# Mutating a nanobody against a fungal CENP-V/GFA domain protein

The starting design was a 125-residue nanobody against a CENP-V/GFA domain-containing protein from Aspergillaceae.

Target: MSFFPTPTSERSTHQGSCHCGAVRFHFSLSPPLSEYPVVNCNCSICSKNGYLLVYPSLKDFTLESGDETIRTHQFGRHQAKHEFCGTCGSSCFIRLVGEDAPSIVAVNVRLLEECDLDKLNYKKVDGRSF

Starting nanobody: QVQLQESGGGLVQAGGSLRLSCAASGRTFDLDTVGWFRQAPGKEREFVAAILLIGGPTKYVDSVKGRFTISRDNSKNTVYLEMNSLKPEDTAVYYCGARKSGYYTADRADKYDYWGQGTQVTVSS

Backbone model:
């Protein structure tokens, strides 16, 4: 079963940064962000990091700057790298590890420029009970 | 717009093994959880196992831990329940359920939006 939405004929493009500006990035997303089921998971790490997540393909994502500033947190089975800005602490991305990991990156939409978070469509995920 | 169909049930001797399949069709990307429940005659539907489609963590009822394994095939829209070391008390109709998003524990049958028709598992002594 595919967790990720099927791409459509429409796309949107987005730019974002951490609070201090050291980490900068852009990506495109299909379906467009206005129609995308943005993930709002209630598990401990997602709640504490304030994640509101979209999952662009790696080929559609570009880290423009700040690779040297990013720090990583892993836990449990170490299947995910939780990336944050080492200067300001902004929670930025989740990268998947493993040879069969899908070629996507999770992006925290709180970091997007010109984004009205109140107008997005949220998919509530109960990760806490697992 | 989501349809679920279970298969793989049957009659097996105690100590035996079965693998159940739950094939999903339709608009499956809206789902967050797939679960297995079972119902014996005269009893209420009981939670067995669930898998969260994001990341793949699993949850089991205590009575099946170490004997049953829930898994999924990312390429086939299918969730499996591998049942080993089967006991007569495992005899039931097994139902596959699927849930859209929501902040509810995976064992809440009343929160599942779609159900299959069930497959019978009978474990003889």
């Amino acid at each position: 079963m595919s967790f990720f939405p099927t791409p459509t004929s429409e796309r949107s493009t987005h730019q974002g940064s951490c609070h201090c500006g050291a980490v900068r990035f852009h990506f495109s997303l299909s379906p467009p962000l206005s129609e995308y089921p943005v993930v709002n998971c209630n598990c401990s790490i997602c709640s504490k990091n304030g994640y509101l997540l979209v999952y662009p393909s790696l080929k559609d994502f570009t880290l423009e700057s700040g690779d040297e500033t990013i720090r990583t947190h892993q836990f449990g089975r170490h299947q995910a790298k939780h990336e944050f800005c080492g200067t300001c602490g902004s929670s930025c991305f989740i990268r998947l590890v493993g040879e069969d990991a899908p070629s996507i990156v999770a992006v925290n939409v709180r970091l997007l420029e010109e984004c009205d978070l109140d107008k997005l469509n949220y998919k509530k995920v109960d990760g806490r009970s697992f | 717009q989501v349809q679920l169909q279970e298969s793989g049930g049957g009659l097996v001797q105690a100590g035996g093994s079965l693998r159940l399949s739950c094939a999903a069709s339709g608009r499956t990307f809206d789902l967050d959880t797939v679960g297995w429940f079972r119902q014996a005659p005269g009893k209420e539907r009981e939670f067995v196992a669930a898998i969260l489609l994001i990341g793949g963590p699993t949850k089991y009822v205590d009575s099946v831990k170490g004997r049953f394994t829930i898994s999924r095939d990312n390429s086939k829209n299918t969730v499996y329940l591998e049942m080993n070391s089967l006991k007569p008390e495992d005899t039931a109709v097994y139902y596959c359920g699927a849930r859209k998003s929501g902040y509810y524990t995976a064992d809440r049958a009343d929160k599942y939006d779609y159900w299959g028709q069930g497959t019978q598992v009978t474990v003889s002594s």

Numbering is sequential along each chain. All structures were computed, and so was every verdict on binding, with nothing measured.

The nanobody's CDR3 lay along the target's Lys123–Val125 strand, with its Tyr103 reaching across to target Asn40 and Asn42. Binder Ala50, Leu52, Pro57, Lys59 and Ala106 surrounded the target's last residue, Phe130. The target's N-terminal stretch, Met1 to Pro5, rested against CDR1, CDR2 and nearby framework. Each variant was made from the best design so far, called the baseline, and compared with it.

## 1. Aspartate 30 to asparagine, tyrosine 103 to phenylalanine

Asp30 in CDR1 only grazed target Lys123. Tyr103 hydrogen-bonded to the side chain and backbone of target Asn40 and lay against Asn42, Lys124 and Val125. The variant was predicted to bind more weakly and was dropped. It had no reliable pose. Phenylalanine lacks the hydroxyl, so losing the Asn40 bonds is a plausible cause, though the charge at position 30 went too.

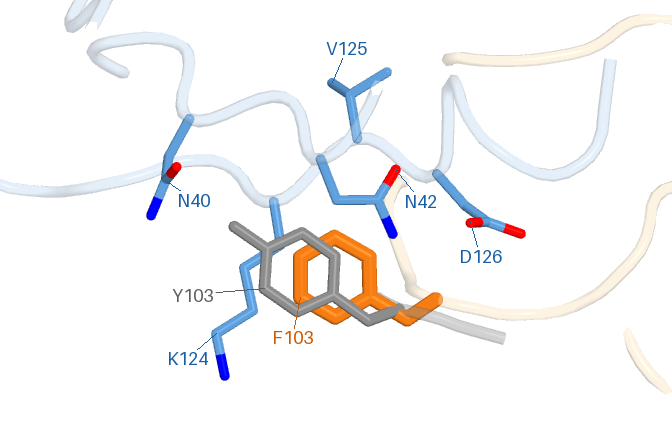
Tyrosine 103 to phenylalanine near target Asn40, Asn42 and Lys124, with the old side chain gray, the new one orange and target residues blue. Each close-up shows one of several predicted models, with close polar atoms joined by dashes; only those that persist from model to model count as bonds in the text.

## 2. Arginine 99 to isoleucine, tyrosine 103 to asparagine

Arg99 in CDR3 had marginal contact with target Asp126, while Tyr103 bridged target Asn40 and the strand. Predicted affinity fell, and the baseline stayed. The complex could not be modelled with confidence. Asparagine can hydrogen-bond but is probably too short to stand in for tyrosine, and removing a positive charge near Asp126 may have contributed.

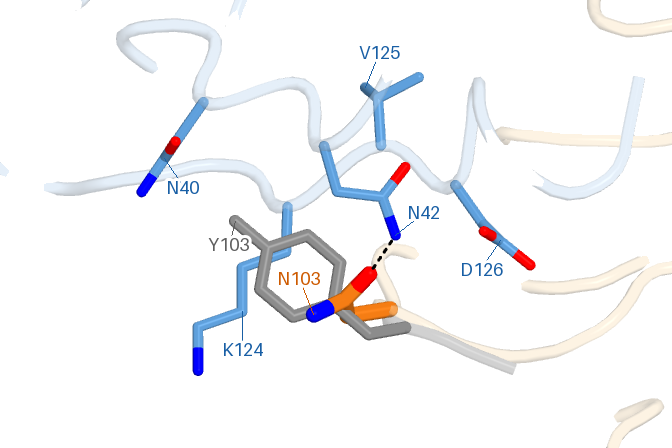
Tyrosine 103 to asparagine beside target Asn40, Asn42 and Val125.

## 3. Leucine 31 to glutamine, isoleucine 54 to tyrosine

The backbone of Leu31 in CDR1 hydrogen-bonded to target Lys123, and Ile54 in CDR2 leaned on target Phe3. This pair badly underperformed in silico and was discarded. No convincing pose emerged. Glutamine may be too polar for position 31, or tyrosine too bulky beside Phe3.

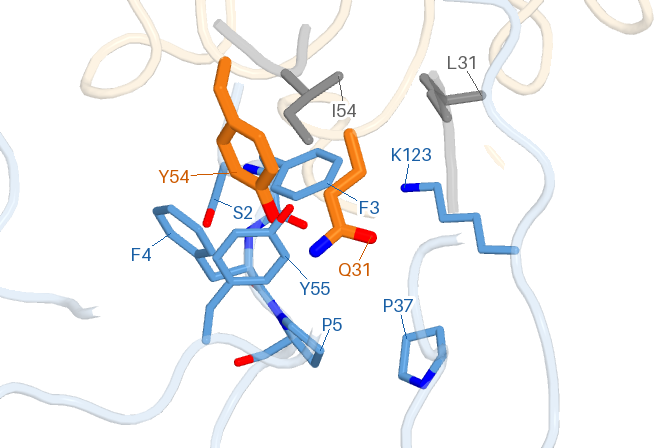
Leucine 31 to glutamine and isoleucine 54 to tyrosine, overlaid on the baseline pose near target Phe3, Phe4 and Lys123.

## 4. Threonine 33 to serine, tyrosine 103 to leucine

Thr33 in CDR1 just brushed target Phe130, and Tyr103 held its bonds to target Asn40. Weaker binding was predicted, so neither mutation was kept. The placement became uncertain. Leucine offers neither a flat ring nor a hydrogen-bonding group, which may explain the loss, although serine also removed a methyl group near Phe130.

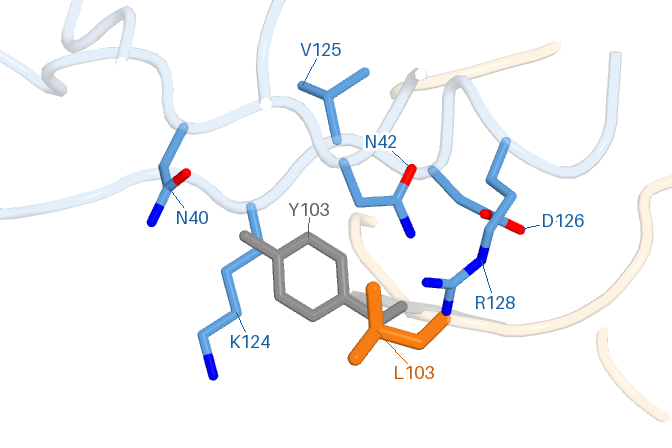
Tyrosine 103 to leucine among target Asn40, Lys124 and Val125.

## 5. Aspartate 30 to tryptophan, proline 57 to isoleucine

Asp30 sat at the fringe of target Lys123, and Pro57 in CDR2 touched target Phe130. The variant underperformed in silico and was set aside. With no dependable pose, there were no contacts to explain why. Trading an acid near a lysine for a large ring is one possible cost.

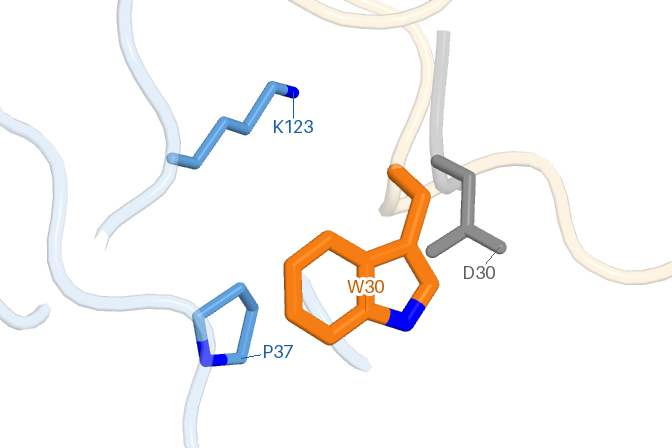
Aspartate 30 to tryptophan near target Pro37 and Lys123.

## 6. Tyrosine 103 to arginine, tyrosine 104 to serine

Tyr103 lay between target Asn40 and Val125, whereas its neighbour Tyr104 only skimmed target Asp126 and Ser129. Predicted affinity dropped, leaving the baseline in place. The pose was again unreliable. Arginine has the reach, but its flexible, positive side chain may be a poor match beside target Lys124. The serine's share is unknown.

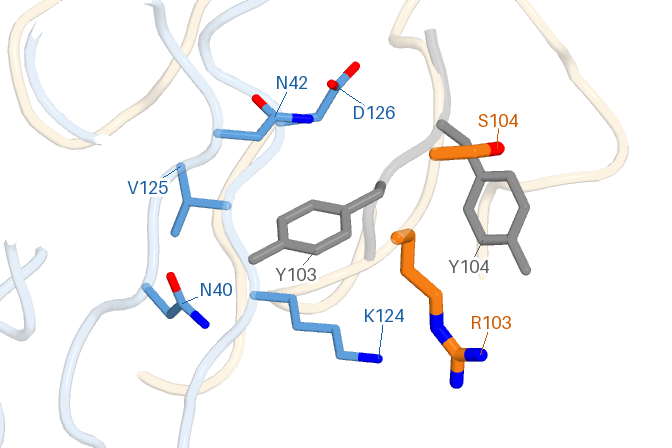
Tyrosine 103 to arginine and tyrosine 104 to serine, overlaid on the baseline pose by target Asn40, Lys124 and Asp126.

## 7. Valine 34 to leucine

Val34 in CDR1 was in contact with target Met1. Predicted binding was essentially unchanged, and the valine stayed. Leu34 had no consistent target contact, binder Ala24 and Val79 lost Met1, and Ile54 lost target Phe3. That this cost so little suggests these particular contacts with the target's N-terminus were worth little.

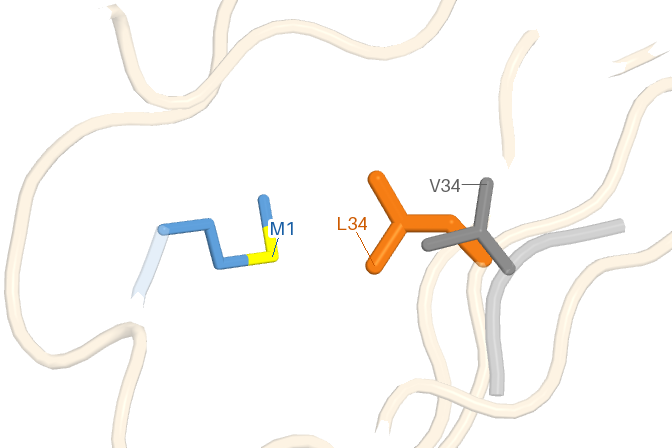
Valine 34 to leucine beside target Met1.

## 8. Aspartate 30 to asparagine, leucine 52 to tyrosine

Asp30 made glancing contact with target Lys123, while Leu52 in CDR2 nestled against both Val125 and Phe130 of the target. The variant was predicted to bind much more weakly and was dropped. It could not be placed confidently. Tyrosine may have overfilled the space between those two hydrophobic residues, but the asparagine was never tested alone.

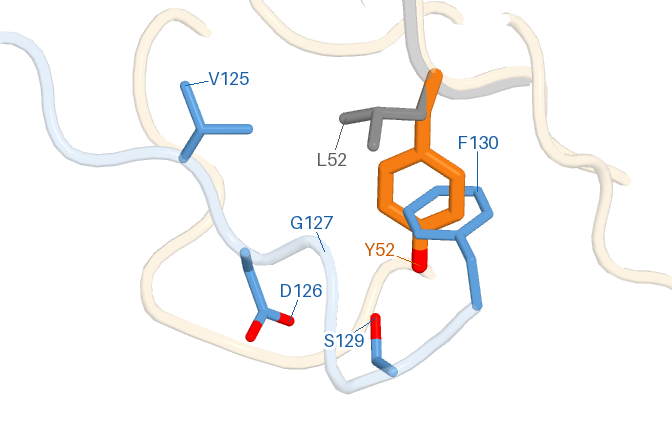
Leucine 52 to tyrosine, overlaid on the baseline pose near target Val125 and Phe130.

## 9. Phenylalanine 29 to tyrosine, proline 57 to arginine

Phe29 in CDR1 rested on target Pro5 and bonded through its backbone to target Lys123. Pro57 bordered target Phe130. The pair outperformed the starting design in silico and became the baseline. Both new residues kept the same partners, so the contacts do not explain the gain. Tyrosine preserves the ring against proline, and arginine can lie along an aromatic ring while offering hydrogen bonds, so either might have helped.

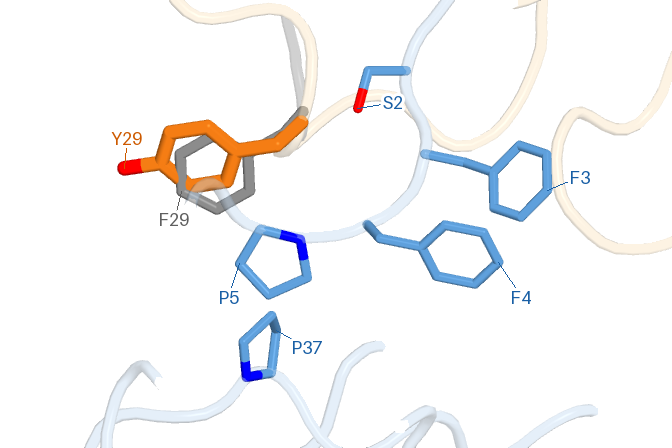
Phenylalanine 29 to tyrosine near target Phe3, Pro5 and Pro37.

## 10. Leucine 31 to phenylalanine

Leu31 contributed a backbone hydrogen bond to target Lys123. Predicted affinity rose, and the mutation was carried forward. Phe31 kept that bond and also reached target Met1, while binder Ile54 picked up target Phe4. Binder Asp30 gained a backbone bond to Lys123 as Tyr29 lost one. In CDR3, Ser101 stopped packing against target Lys124, and Thr105 lost its backbone bond to target Asp126. The larger hydrophobic surface against methionine probably outweighed those losses.

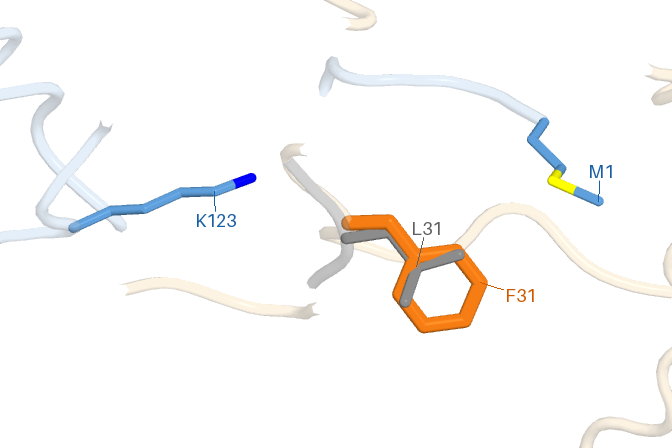
Leucine 31 to phenylalanine with target Met1 and Lys123.

## 11. Arginine 57 to glutamate, threonine 58 to histidine

Arg57 lay against target Phe130, which Thr58 in CDR2 hardly reached. This variant was predicted to bind more weakly, so the baseline held. Glu57 kept the Phe130 contact and formed a salt bridge with target Arg77, His58 grazed both, and the binder's own Asn77 bonded to the backbone of target Ser2. These gains do not explain the decline. Arginine may simply suit Phe130 better, and exposed salt bridges often add little.

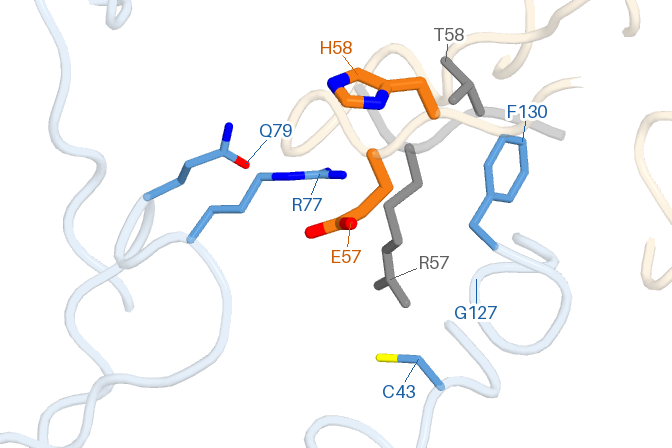
Arginine 57 to glutamate and threonine 58 to histidine near target Arg77 and Phe130.

## 12. Lysine 59 to glutamine, alanine 106 to methionine

Lys59 in CDR2 and Ala106 in CDR3 both flanked target Phe130. Predicted affinity fell sharply, and neither mutation was retained. No trustworthy pose remained. Methionine may have taken up room that the target's ring needed, or the lysine's charge may have mattered.

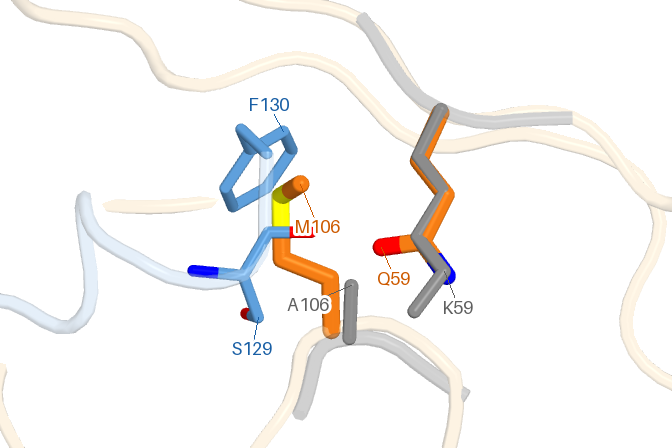
Lysine 59 to glutamine and alanine 106 to methionine, overlaid on the baseline pose by target Ser129 and Phe130.

## 13. Valine 34 to tryptophan, lysine 59 to methionine

Val34 touched target Met1, and Lys59 touched target Phe130. The variant underperformed by a wide margin in silico and was discarded. Both replacements kept their partners. Binder Thr28 gained Met1 as Ala24 lost it, and Thr105 traded target Ser129 for its earlier bond to Asp126. Such small shifts hardly explain the drop. Position 34 usually points into a nanobody's core, where tryptophan could be too large, and this was also another loss of the charge at 59.

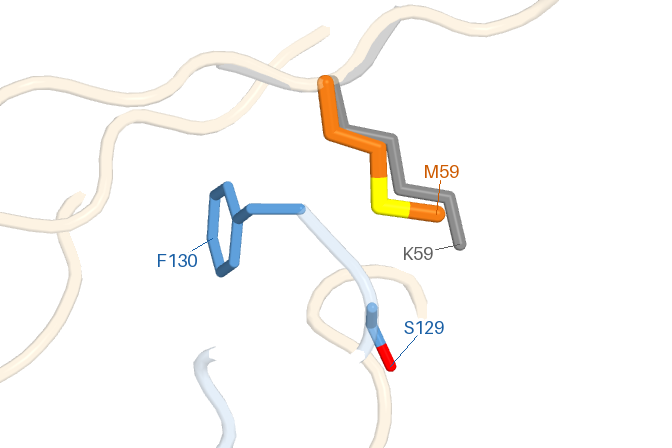
Lysine 59 to methionine beside target Ser129 and Phe130.

## 14. Tyrosine 103 to threonine

Tyr103 still bonded to target Asn40 and lay against Asn42, Lys124 and Val125. On its own, this mutation was predicted to weaken binding greatly, and it was dropped. The pose became unreliable. Threonine has a hydroxyl but little reach, so this result and the earlier substitutions together suggest that the site needs the ring with a hydroxyl at its tip.

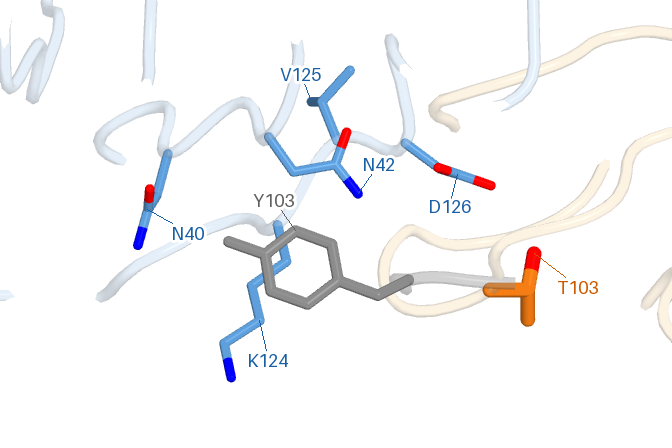
Tyrosine 103 to threonine near target Asn40, Asn42 and Lys124.

## 15. Tyrosine 104 to glutamate

Tyr104 sat at the edge of target Asp126 and Ser129. Predicted affinity stayed about level, and the baseline was kept. Glu104 only brushed Asp126. Binder Tyr29 regained its backbone bond to target Lys123, and Gly102 added a backbone-to-backbone bond with Asp126. Position 104 seems peripheral enough to accept an acid even near another acid.

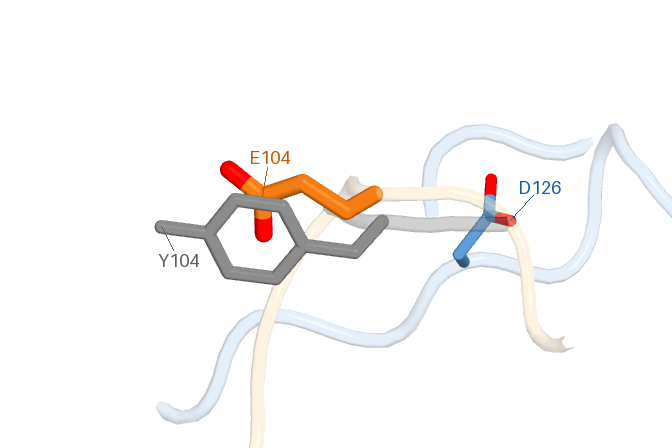
Tyrosine 104 to glutamate next to target Asp126.

## 16. Aspartate 32 to serine, threonine 105 to proline

In the baseline, Asp32 in CDR1 contacted target Val125, and Thr105 in CDR3 contacted target Ser129. The variant was predicted to bind more tightly and became the baseline. Ser32 kept Val125, while Pro105 only skimmed target Asp126 and Ser129. Binder Thr33 settled against Phe130, Asp73 made a backbone-to-backbone bond with Met1, and Tyr29 took the Lys123 bond back from Asp30. Ile54 lost Phe4. Removing a charge beside a valine may have helped, as may stiffening CDR3 with proline.

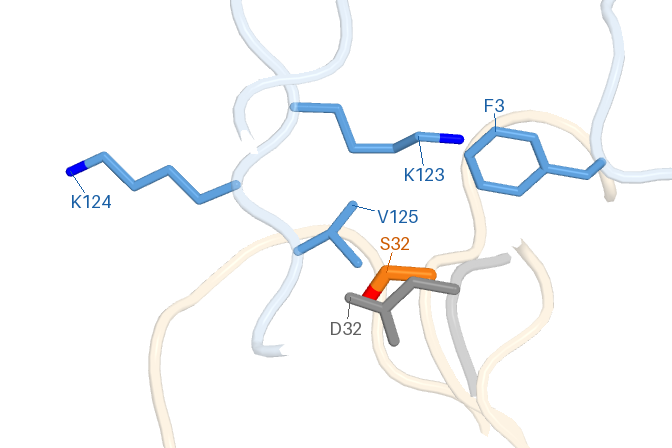
Aspartate 32 to serine near target Lys123 and Val125.

## 17. Threonine 33 to valine, tyrosine 104 to glutamate

Thr33 now lay against target Phe130, and Tyr104 remained at the margin of target Asp126 and Ser129. Predicted affinity rose, and both mutations were kept. Val33 held the Phe130 contact, and Glu104 grazed Asp126. Binder Ile54 regained Phe4 and Arg72 bonded to the Met1 backbone, while Ala24 lost Met1 and Ser32 lost Val125. Valine swaps a hydroxyl for a methyl, which suits an aromatic neighbour. It is the likelier contributor, since the glutamate alone was neutral, albeit on an earlier baseline.

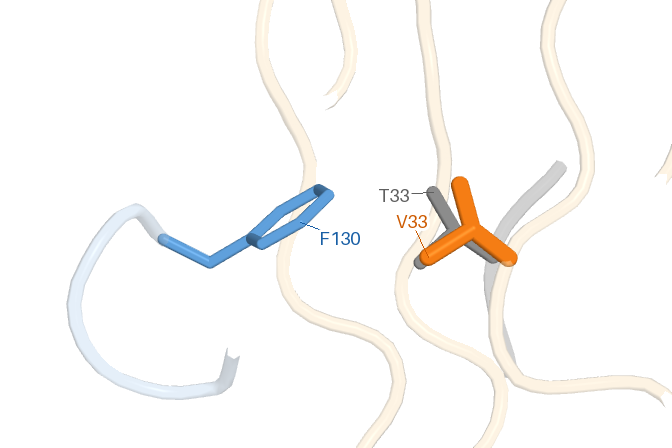
Threonine 33 to valine against target Phe130.

## The best design and what the predictions favor

Variant 17 was the best overall, with a confidently modelled interface and much tighter predicted binding than the start. It carried Tyr29, Phe31, Ser32, Val33, Arg57, Glu104 and Pro105.

Final nanobody: QVQLQESGGGLVQAGGSLRLSCAASGRTYDFSVVGWFRQAPGKEREFVAAILLIGGRTKYVDSVKGRFTISRDNSKNTVYLEMNSLKPEDTAVYYCGARKSGYEPADRADKYDYWGQGTQVTVSS

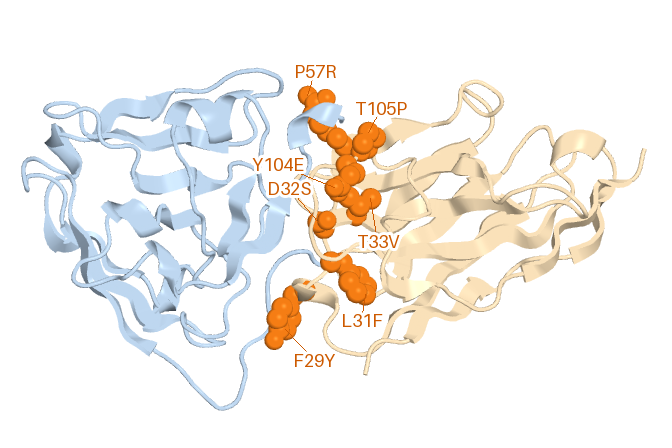
The final complex, with the target pale blue, the binder pale orange and side chains that differ from the start as orange spheres.

Along the target's Lys123–Val125 strand, the predictions favor hydrogen bonds from binder positions 29, 31, 101 and 102, with tyrosine at 103 reaching target Asn40. Every variant that replaced this tyrosine fared worse, although only the threonine was tested alone.

Around target Phe130, they favor compact hydrophobic side chains (binder Val33, Ala50, Leu52 and Ala106) bordered by the long, positive Arg57 and Lys59. In the final model, Arg57 also hydrogen-bonded to the Phe130 backbone.

At the target's N-terminal end, they favor aromatic CDR1 residues. Binder Phe31 against Met1 was the only gain traced to a single mutation, and Tyr29 ended up against target Pro5, Pro31 and Pro37. Position 104 appeared tolerant.

Beyond keeping Tyr103, the paired mutations suggest more tentatively what to avoid: extra bulk at binder positions 52, 54 and 106, tryptophan at 34, glutamine at 31, and loss of the charge at 30, 57 or 59.